# Mutations in a minibinder against a Thermus DUF72 protein

The target was a DUF72 domain-containing protein from Thermus, and the sequence used may represent a single domain of it. Its binding site combined helices and loops and was rich in arginine. The binder was a helical miniprotein of 66 residues.

Target sequence: MILEGLKGYRGYPGGFKAYAKAFPTVELSWWHRVGDKRTISRLRSLAPAGFRFSVFGHKHFSFQPSGEERRTLRRFLRRFGLFGEKRGAVRIAVPQGLDPTQLARWLDLLEEVLKEVGPVPLAFQAEEALHPLLKERGYALVNQTGGPFLYLVDPEEIPREGEGYLYRSPTSSQAAPSALHSRAEVERD

Starting binder sequence: MTDEEEDAMEARVYPEAFAKKLLIFAAIDEGGLAEARRLYRATLATLSPEEREYLKSQVEEYLAIN

Backbone model:
Amino acid sequence: MILEGLKGYRGYPGGFKAYAKAFPTVELSWWHRVGDKRTISRLRSLAPAGFRFSVFGHKHFSFQPSGEERRTLRRFLRRFGLFGEKRGAVRIAVPQGLDPTQLARWLDLLEEVLKEVGPVPLAFQAEEALHPLLKERGYALVNQTGGPFLYLVDPEEIPREGEGYLYRSPTSSQAAPSALHSRAEVERD
Amino acid sequence: MTDEEEDAMEARVYPEAFAKKLLIFAAIDEGGLAEARRLYRATLATLSPEEREYLKSQVEEYLAIN
Repeated sequence: MILEGLKGYRGYPGGFKAYAKAFPTVELSWWHRVGDKRTISRLRSLAPAGFRFSVFGHKHFSFQPSGEERRTLRRFLRRFGLFGEKRGAVRIAVPQGLDPTQLARWLDLLEEVLKEVGPVPLAFQAEEALHPLLKERGYALVNQTGGPFLYLVDPEEIPREGEGYLYRSPTSSQAAPSALHSRAEVERD
Repeated sequence: MTDEEEDAMEARVYPEAFAKKLLIFAAIDEGGLAEARRLYRATLATLSPEEREYLKSQVEEYLAIN
């Protein structure tokens, strides 16, 4: 079973409550900062049973295995954990050109944090050159089969088998313009 | 570090924006969306660039719930 949703609920007619009646899942963009715990609590309480929240952690990570990065990973994954039983998965975009040895060291750090906070479903968006390392470590790859679950983003074809998530960009009718949205935030998916 | 400790650190790094965020959230929770938007816009005008970006990331997501 693949749960289908949109890349965010911002601008959806009728707000998140209407969104959650129409879709079983959503992908939130945690651009520079994780969601506030009060925001997470309200979203979780409004979502029906079985609803799943995924998050896209695109600008949070330096991919430097440092003490500062450990704190960033811990904060991110703890905040994601506040969705409790309504957790979907975390999508992480690996920067183009990242050295595989550097990624391996960063993954070692990530795995230490996962031992502290508990397992989290993770899907990596990465260059093909990095796929063997990520598959060897047992992570899902965005728009790839053969991992522990599917994480599909604007896919051309949907696999016949497998479980996971599918996220599409909203149409104009699904995301009415908001005076508070910046164009850069909307386009940086 | 706990979530409460991380909140306290956030309040130290962004003291003005964090305080106003809580007031704006309270206004939204009470159904005062027009007042919340006015307070939000007024606050953005007084903040440093860093605190402004912080407040935008927090408040816009919370407003969009409604």

All structures were computed, and each effect came from comparing predicted complexes rather than from measurement. Each mutant was built on, and judged against, the best design so far, called the parent.

## 1. Y62R and N66E

Binder Y62, in helix 4, packed against target T39 and R42, while the terminal N66 only grazed target G14, G15 and R42. The central result was that the pair strengthened the predicted interaction, and this mutant became the parent.

R62 kept the T39 contact but lay near the like charge of R42. E66 remained peripheral, and binder E60 gained a salt bridge with target R10. An extra acid may have suited the basic site, although this comparison did not separate the two mutations.

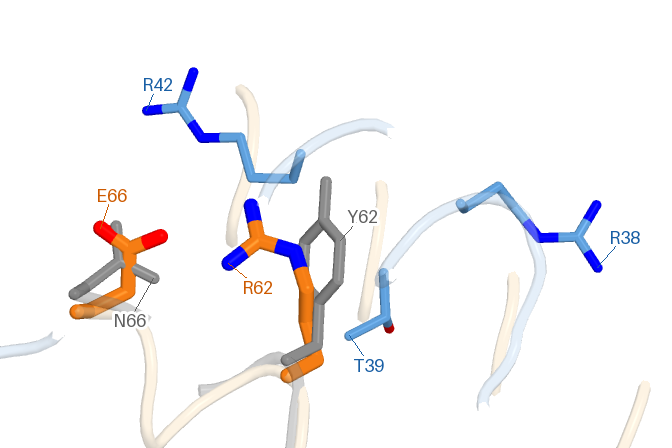
Y62R and N66E near target R38, T39 and R42, with old side chains in gray, new ones in orange and target residues in blue. Dashes in these pictures mark polar contacts in a single prediction; the text counts only contacts that most of the models share.

## 2. D3E

Binder D3, in helix 1, rested against target K37. On this prediction, D3E would make binding much weaker.

The mutant could not be placed reliably on the target. Glutamate keeps the charge and adds one methylene, so side-chain length may have mattered, but no contacts were available to explain so large a loss.

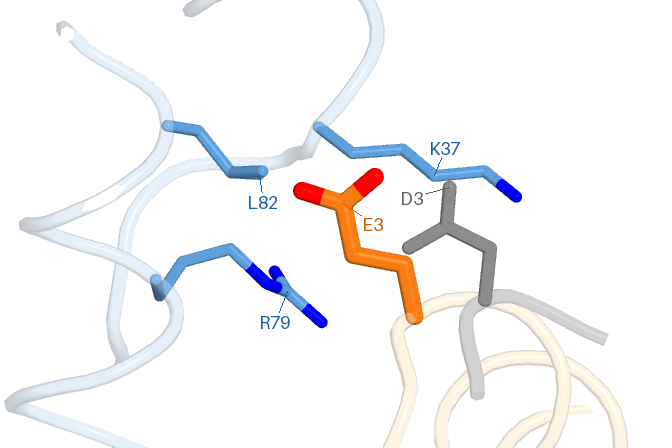
D3E overlaid on the parent's pose, with target K37, R79 and L82.

## 3. E66N

Binder E66 lay at the fringe of the interface, brushing target G14, G15 and R42. For the E66N reversion, predicted binding deteriorated.

N66 still brushed the glycines but no longer reached R42, while binder E61 gained contacts with target Y9 and R10. The reversion indicated that E66 contributed to the parent, perhaps through loose attraction to R42.

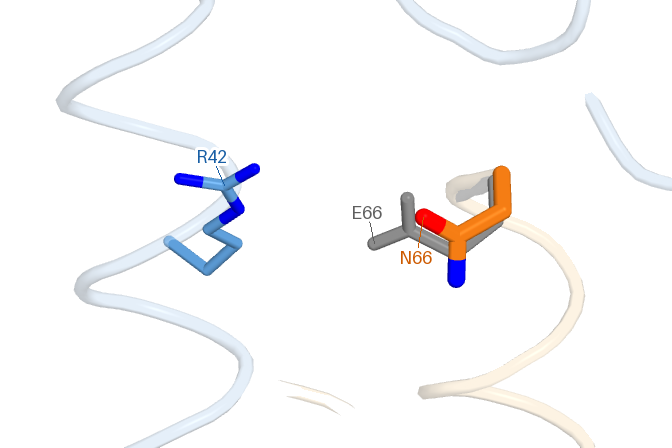
E66N beside target R42.

## 4. D7S and L22M

Binder D7, in helix 1, formed salt bridges with target K37 and R38, and L22, in helix 2, packed against the same R38. In the model, D7S with L22M rendered the binder far less sticky toward the target.

No dependable pose emerged. Serine cannot form salt bridges and methionine is more flexible than leucine, so either mutation could have loosened the hold on R38.

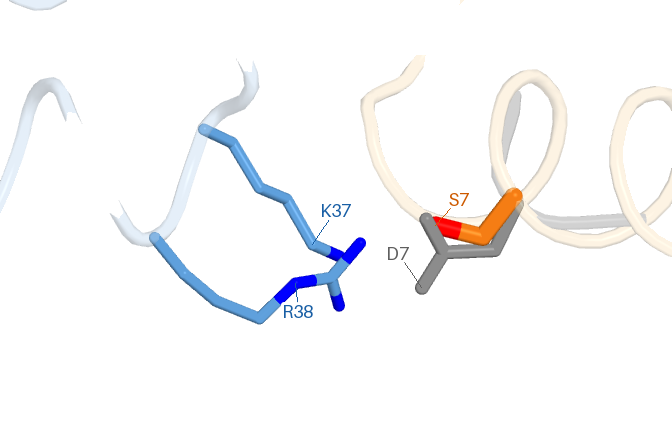
D7S overlaid on the parent's pose, with target K37 and R38.

## 5. I28V and K56E

Neither binder I28, in helix 2, nor K56, in helix 4, touched the target consistently. The predicted affinity of the double mutant came out ahead of the parent's, and both mutations were carried forward.

V28 and E56 likewise made no lasting contact, so the contacts did not explain the gain. A more negative binder may have suited the basic site, or the smaller valine may have adjusted packing within the binder.

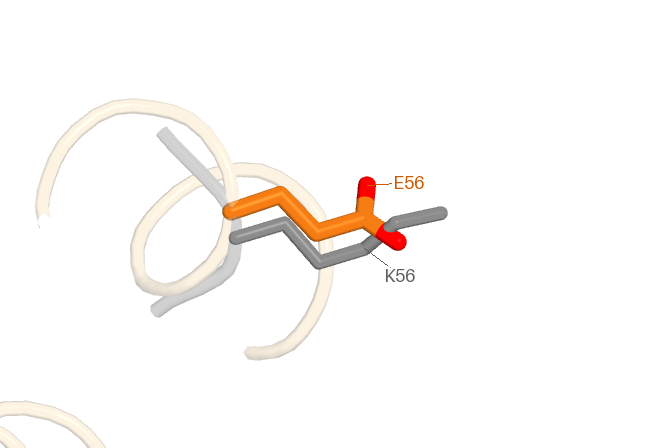
K56E, with no target residue close enough to be drawn.

## 6. F25R

Binder F25, in helix 2, lay against target D36 and R38. The main finding was that F25R greatly weakened the predicted interaction.

The model found no convincing arrangement for the complex. An aromatic ring can shelter an arginine side chain, and losing that surface against R38 was a likely cause, possibly compounded by the added positive charge.

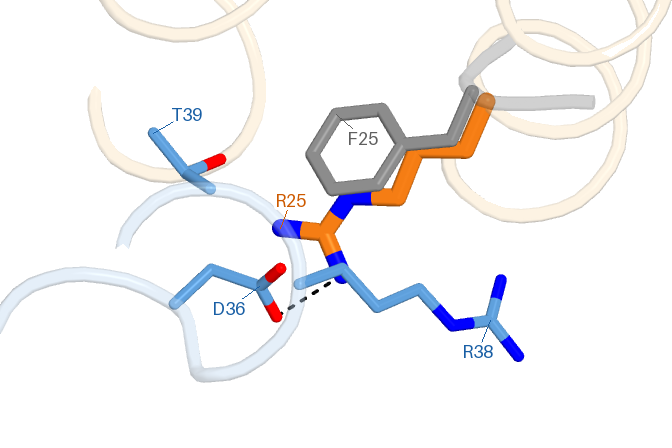
F25R with target D36, R38 and T39.

## 7. R37V and E66K

Binder R37, in helix 3, packed against target L180, and E66 skimmed target G15 and R42. According to the calculation, R37V with E66K would make binding much weaker.

V37 hardly reached L180, K66 touched only target G14 and G15 lightly, and binder E61 gained packing on target Y9. Both the shorter reach at 37 and the charge reversal near R42 were plausible causes.

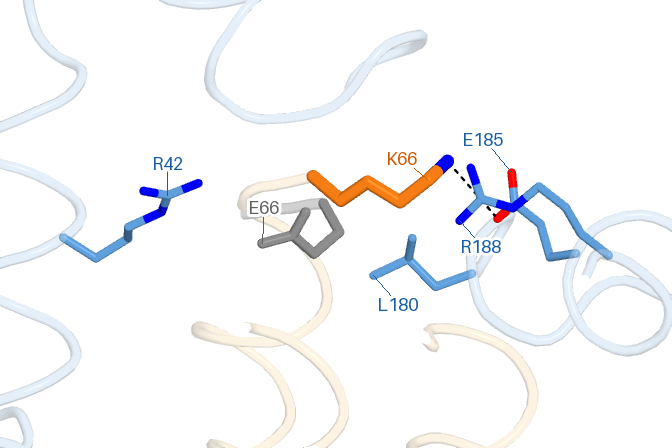
E66K, with target R42, L180, E185 and R188 drawn.

## 8. K21I and E61L

Binder K21, in helix 2, formed a salt bridge with target D36, close to the like-charged R38. Binder E61, in helix 4, packed on target T39 and hydrogen-bonded through its backbone to target Y9. For this mutant, binding probably deteriorated sharply, according to the model.

Its position on the target was uncertain. Isoleucine could not pair with D36, and leucine may have fitted poorly near T39, but their effects could not be separated.

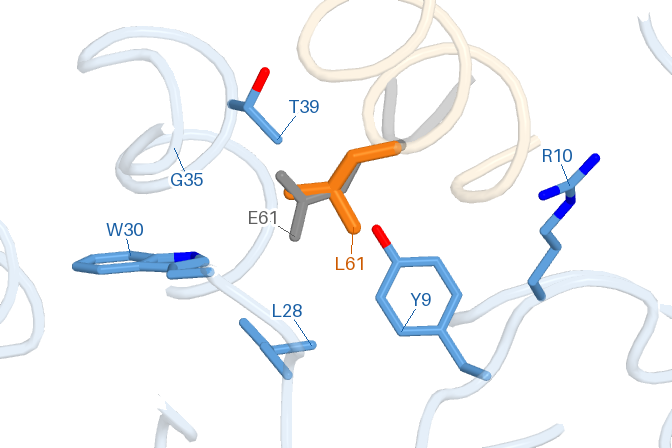
E61L among target Y9, R10, L28, W30, G35 and T39.

## 9. Y14K and R37L

Binder Y14, in a loop, lightly touched target R33, while binder R37 rested on target L180. As modelled, Y14K with R37L left the binder far less sticky.

L37 preserved the L180 packing, but K14 brought a positive charge close to R33. Binder E6 and D7 lost salt bridges with target R79 and R38, respectively, although binder E66 gained one with target R42. Repulsion at R33 may have shifted the binder, but R37L could also have contributed.

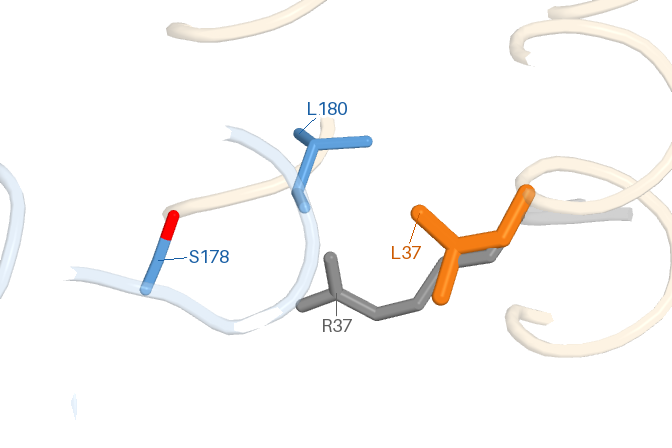
R37L beside target S178 and L180.

## 10. Q58R and E66Q

Binder Q58, in helix 4, hydrogen-bonded to the backbone of target V34, and E66 made glancing contact with target G15 and R42. Set against the parent, the mutant's computed affinity came out about even, and the parent was kept.

R58 packed on target D36 instead, and Q66 stayed peripheral. Binder D29 gained a salt bridge with target R42, and binder R62 gained hydrogen bonds to target T39 and the R38 backbone. The binder's E10 salt bridge with target R75 and E61 bond to target Y9 disappeared. Gains and losses apparently balanced, so the acid at 66 was dispensable in this combination.

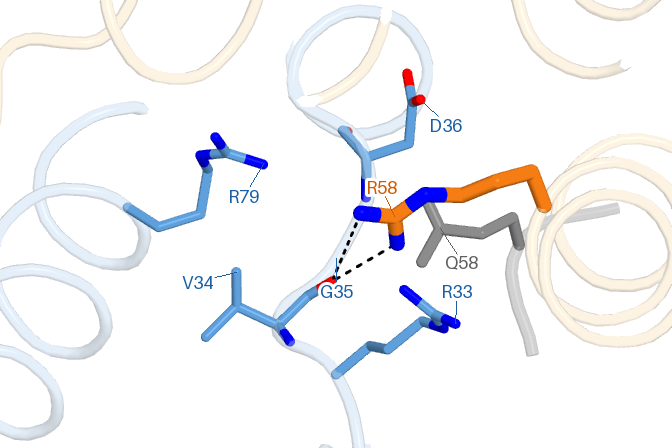
Q58R near target R33, V34, G35, D36 and R79.

## 11. M1F and E61W

Binder M1 hydrogen-bonded through its backbone to target R78, as E61 did to target Y9 while packing on target T39. The essential point was that M1F with E61W severely weakened the predicted interaction.

No trustworthy pose was obtained. Tryptophan may have been too bulky for the space near Y9 and T39, although an effect of F1 could not be excluded.

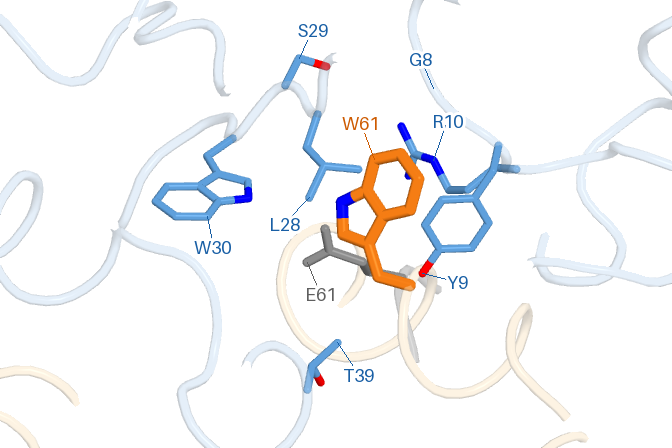
E61W among target G8, Y9, R10, L28, S29, W30 and T39.

## 12. I65L and E66Y

Binder I65, at the end of helix 4, packed against target Y9, F16, R42 and L43 and shared a backbone hydrogen bond with F16. Binder E66 just reached target G15 and R42. By this prediction, I65L with E66Y would make binding weaker.

L65 formed backbone bonds with target F16 and K17 and packed on target R42, L43 and L46, but no longer on Y9 or F16. Y66 also met L46, while binder R37 lost target L180. The shift away from the aromatic residues, or the lost acid, may have outweighed the new contacts.

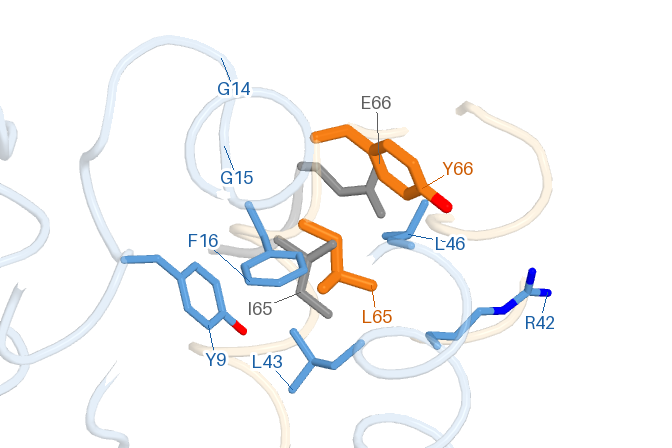
I65L and E66Y with target Y9, G14, G15, F16, R42, L43 and L46.

## 13. L22Y and E61Q

Binder L22 lay against target R38, and E61 contacted target Y9 and T39. For the L22Y and E61Q mutant, modelled binding deteriorated.

Y22 still packed on R38, but binder D7 lost its salt bridge with that arginine. Q61 kept the Y9 bond and exchanged T39 packing for a hydrogen bond to the backbone of target S29. The larger tyrosine may have disturbed R38, though neither mutation was tested alone.

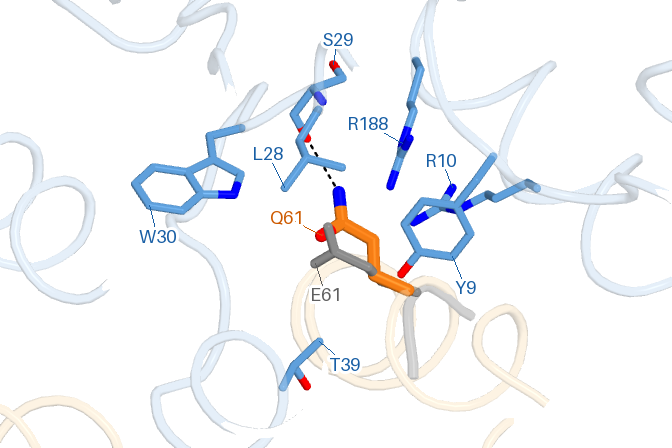
E61Q with target Y9, R10, L28, S29, W30, T39 and R188.

## 14. K21R

Binder K21 paired with target D36, close to target R38. In the computed complex, K21R rendered the binder much less sticky.

R21 kept the D36 salt bridge but approached both target R33 and R38. Binder D7 and L22 lost their contacts with R38, while binder E10 and E53 gained contacts with target R33 and H32, respectively. Positive charge alone seemed insufficient, perhaps because the broad guanidinium group fitted badly between two target arginines.

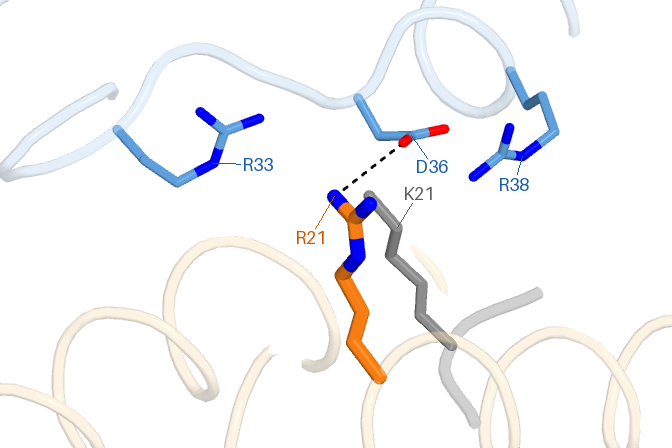
K21R with target R33, D36 and R38.

## 15. E61P

Binder E61 packed on target T39, and its backbone hydrogen-bonded to target Y9. The predicted affinity of E61P came out ahead, making this mutant the parent.

P61 kept the Y9 bond and gave up the T39 packing, so no added contact explained the gain. Proline usually disrupts helices, but late in helix 4 its compact, rigid ring may have held the backbone in a favorable shape. That would be consistent with the poorer mutants carrying leucine, tryptophan or glutamine here, although each had a second mutation.

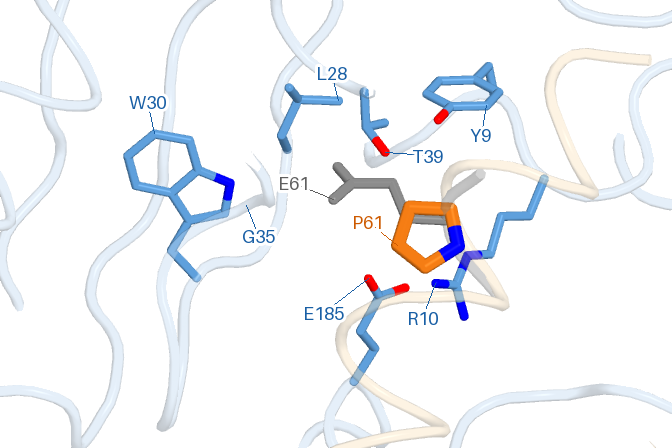
E61P with target Y9, R10, L28, W30, G35, T39 and E185.

## 16. K21Q

Binder K21 both packed against target D36 and formed a salt bridge with it, near target R38. The key observation was that K21Q greatly weakened the predicted interaction.

Q21 scarcely touched either residue, and binder D7 and E10 lost salt bridges with target R38 and R79, respectively. Taken with K21R, this suggested that the position needed both the charge and the slender shape of lysine.

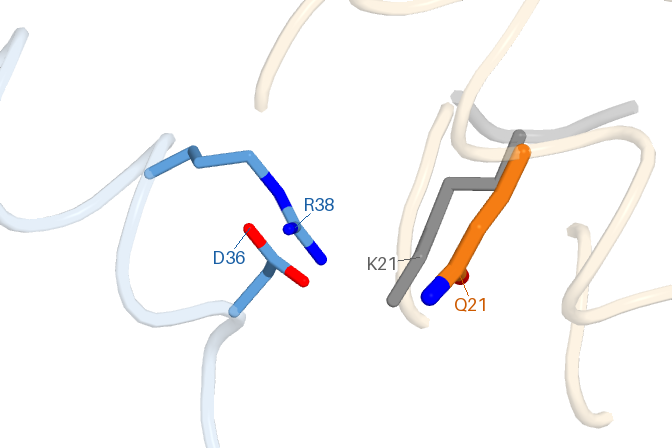
K21Q beside target D36 and R38.

## 17. M1W and F25D

The backbone of binder M1 bonded to target R78, and F25 covered target D36 and R38. On this prediction, M1W with F25D would make binding much weaker.

W1 packed on target R71 instead. D25 packed on R38 and formed a salt bridge with it, but sat near the like-charged D36. The salt bridges from binder D7 to target R38 and from binder E10 to target R79 were lost. Together with F25R, this suggested that either charge suited the D36–R38 pair less than a neutral ring, although M1W may have shared responsibility.

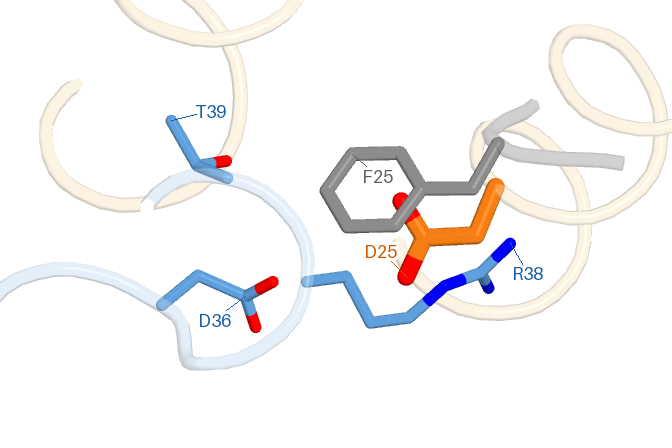
F25D with target D36, R38 and T39.

## Final design and preferences of the target

The best design was mutant 15, which carried I28V, K56E, E61P, Y62R and N66E. Its interface was modelled with confidence, and its predicted binding was far stronger than that of the starting binder.

Final binder sequence: MTDEEEDAMEARVYPEAFAKKLLIFAAVDEGGLAEARRLYRATLATLSPEEREYLESQVEPRLAIE

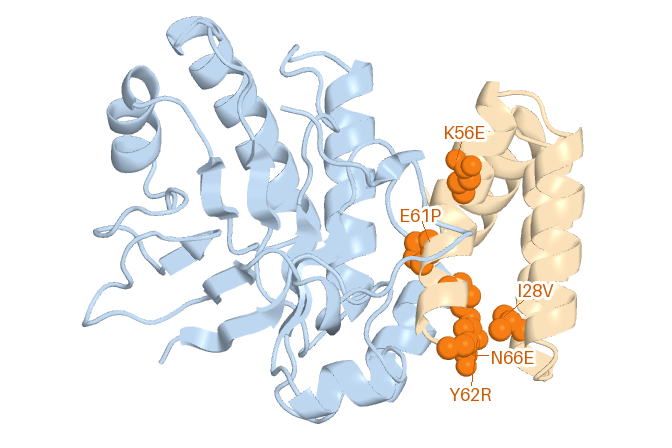
The final complex, with the target in pale blue, the binder in pale orange and side chains that differ from the start as orange spheres.

The predictions favored an acidic helix 1, with aspartate at binder position 3 against target K37, D7 bridging target K37 and R38, and E6 and E10 bridging target R75 and R79. In helix 2, they favored lysine at 21 for target D36 and phenylalanine at 25 across target D36 and R38, with L22 retained against R38. Several poorer mutants lost the bridge between binder D7 and target R38.

In helix 4, the favored arrangement had proline at 61, its backbone bonded to target Y9, and I65 against target Y9, F16, R42 and L43. Glutamate was preferred over asparagine at 66. Binder Y14 and R37 were retained against target R33 and L180, respectively, although neither was mutated alone.

The predictions disfavored a longer acid at binder position 3, arginine or glutamine at 21, and charge at 25. On the weaker evidence of double mutants, they also argued against bulky residues at 61 and lysine at 14 or 66, where the target already presented arginines.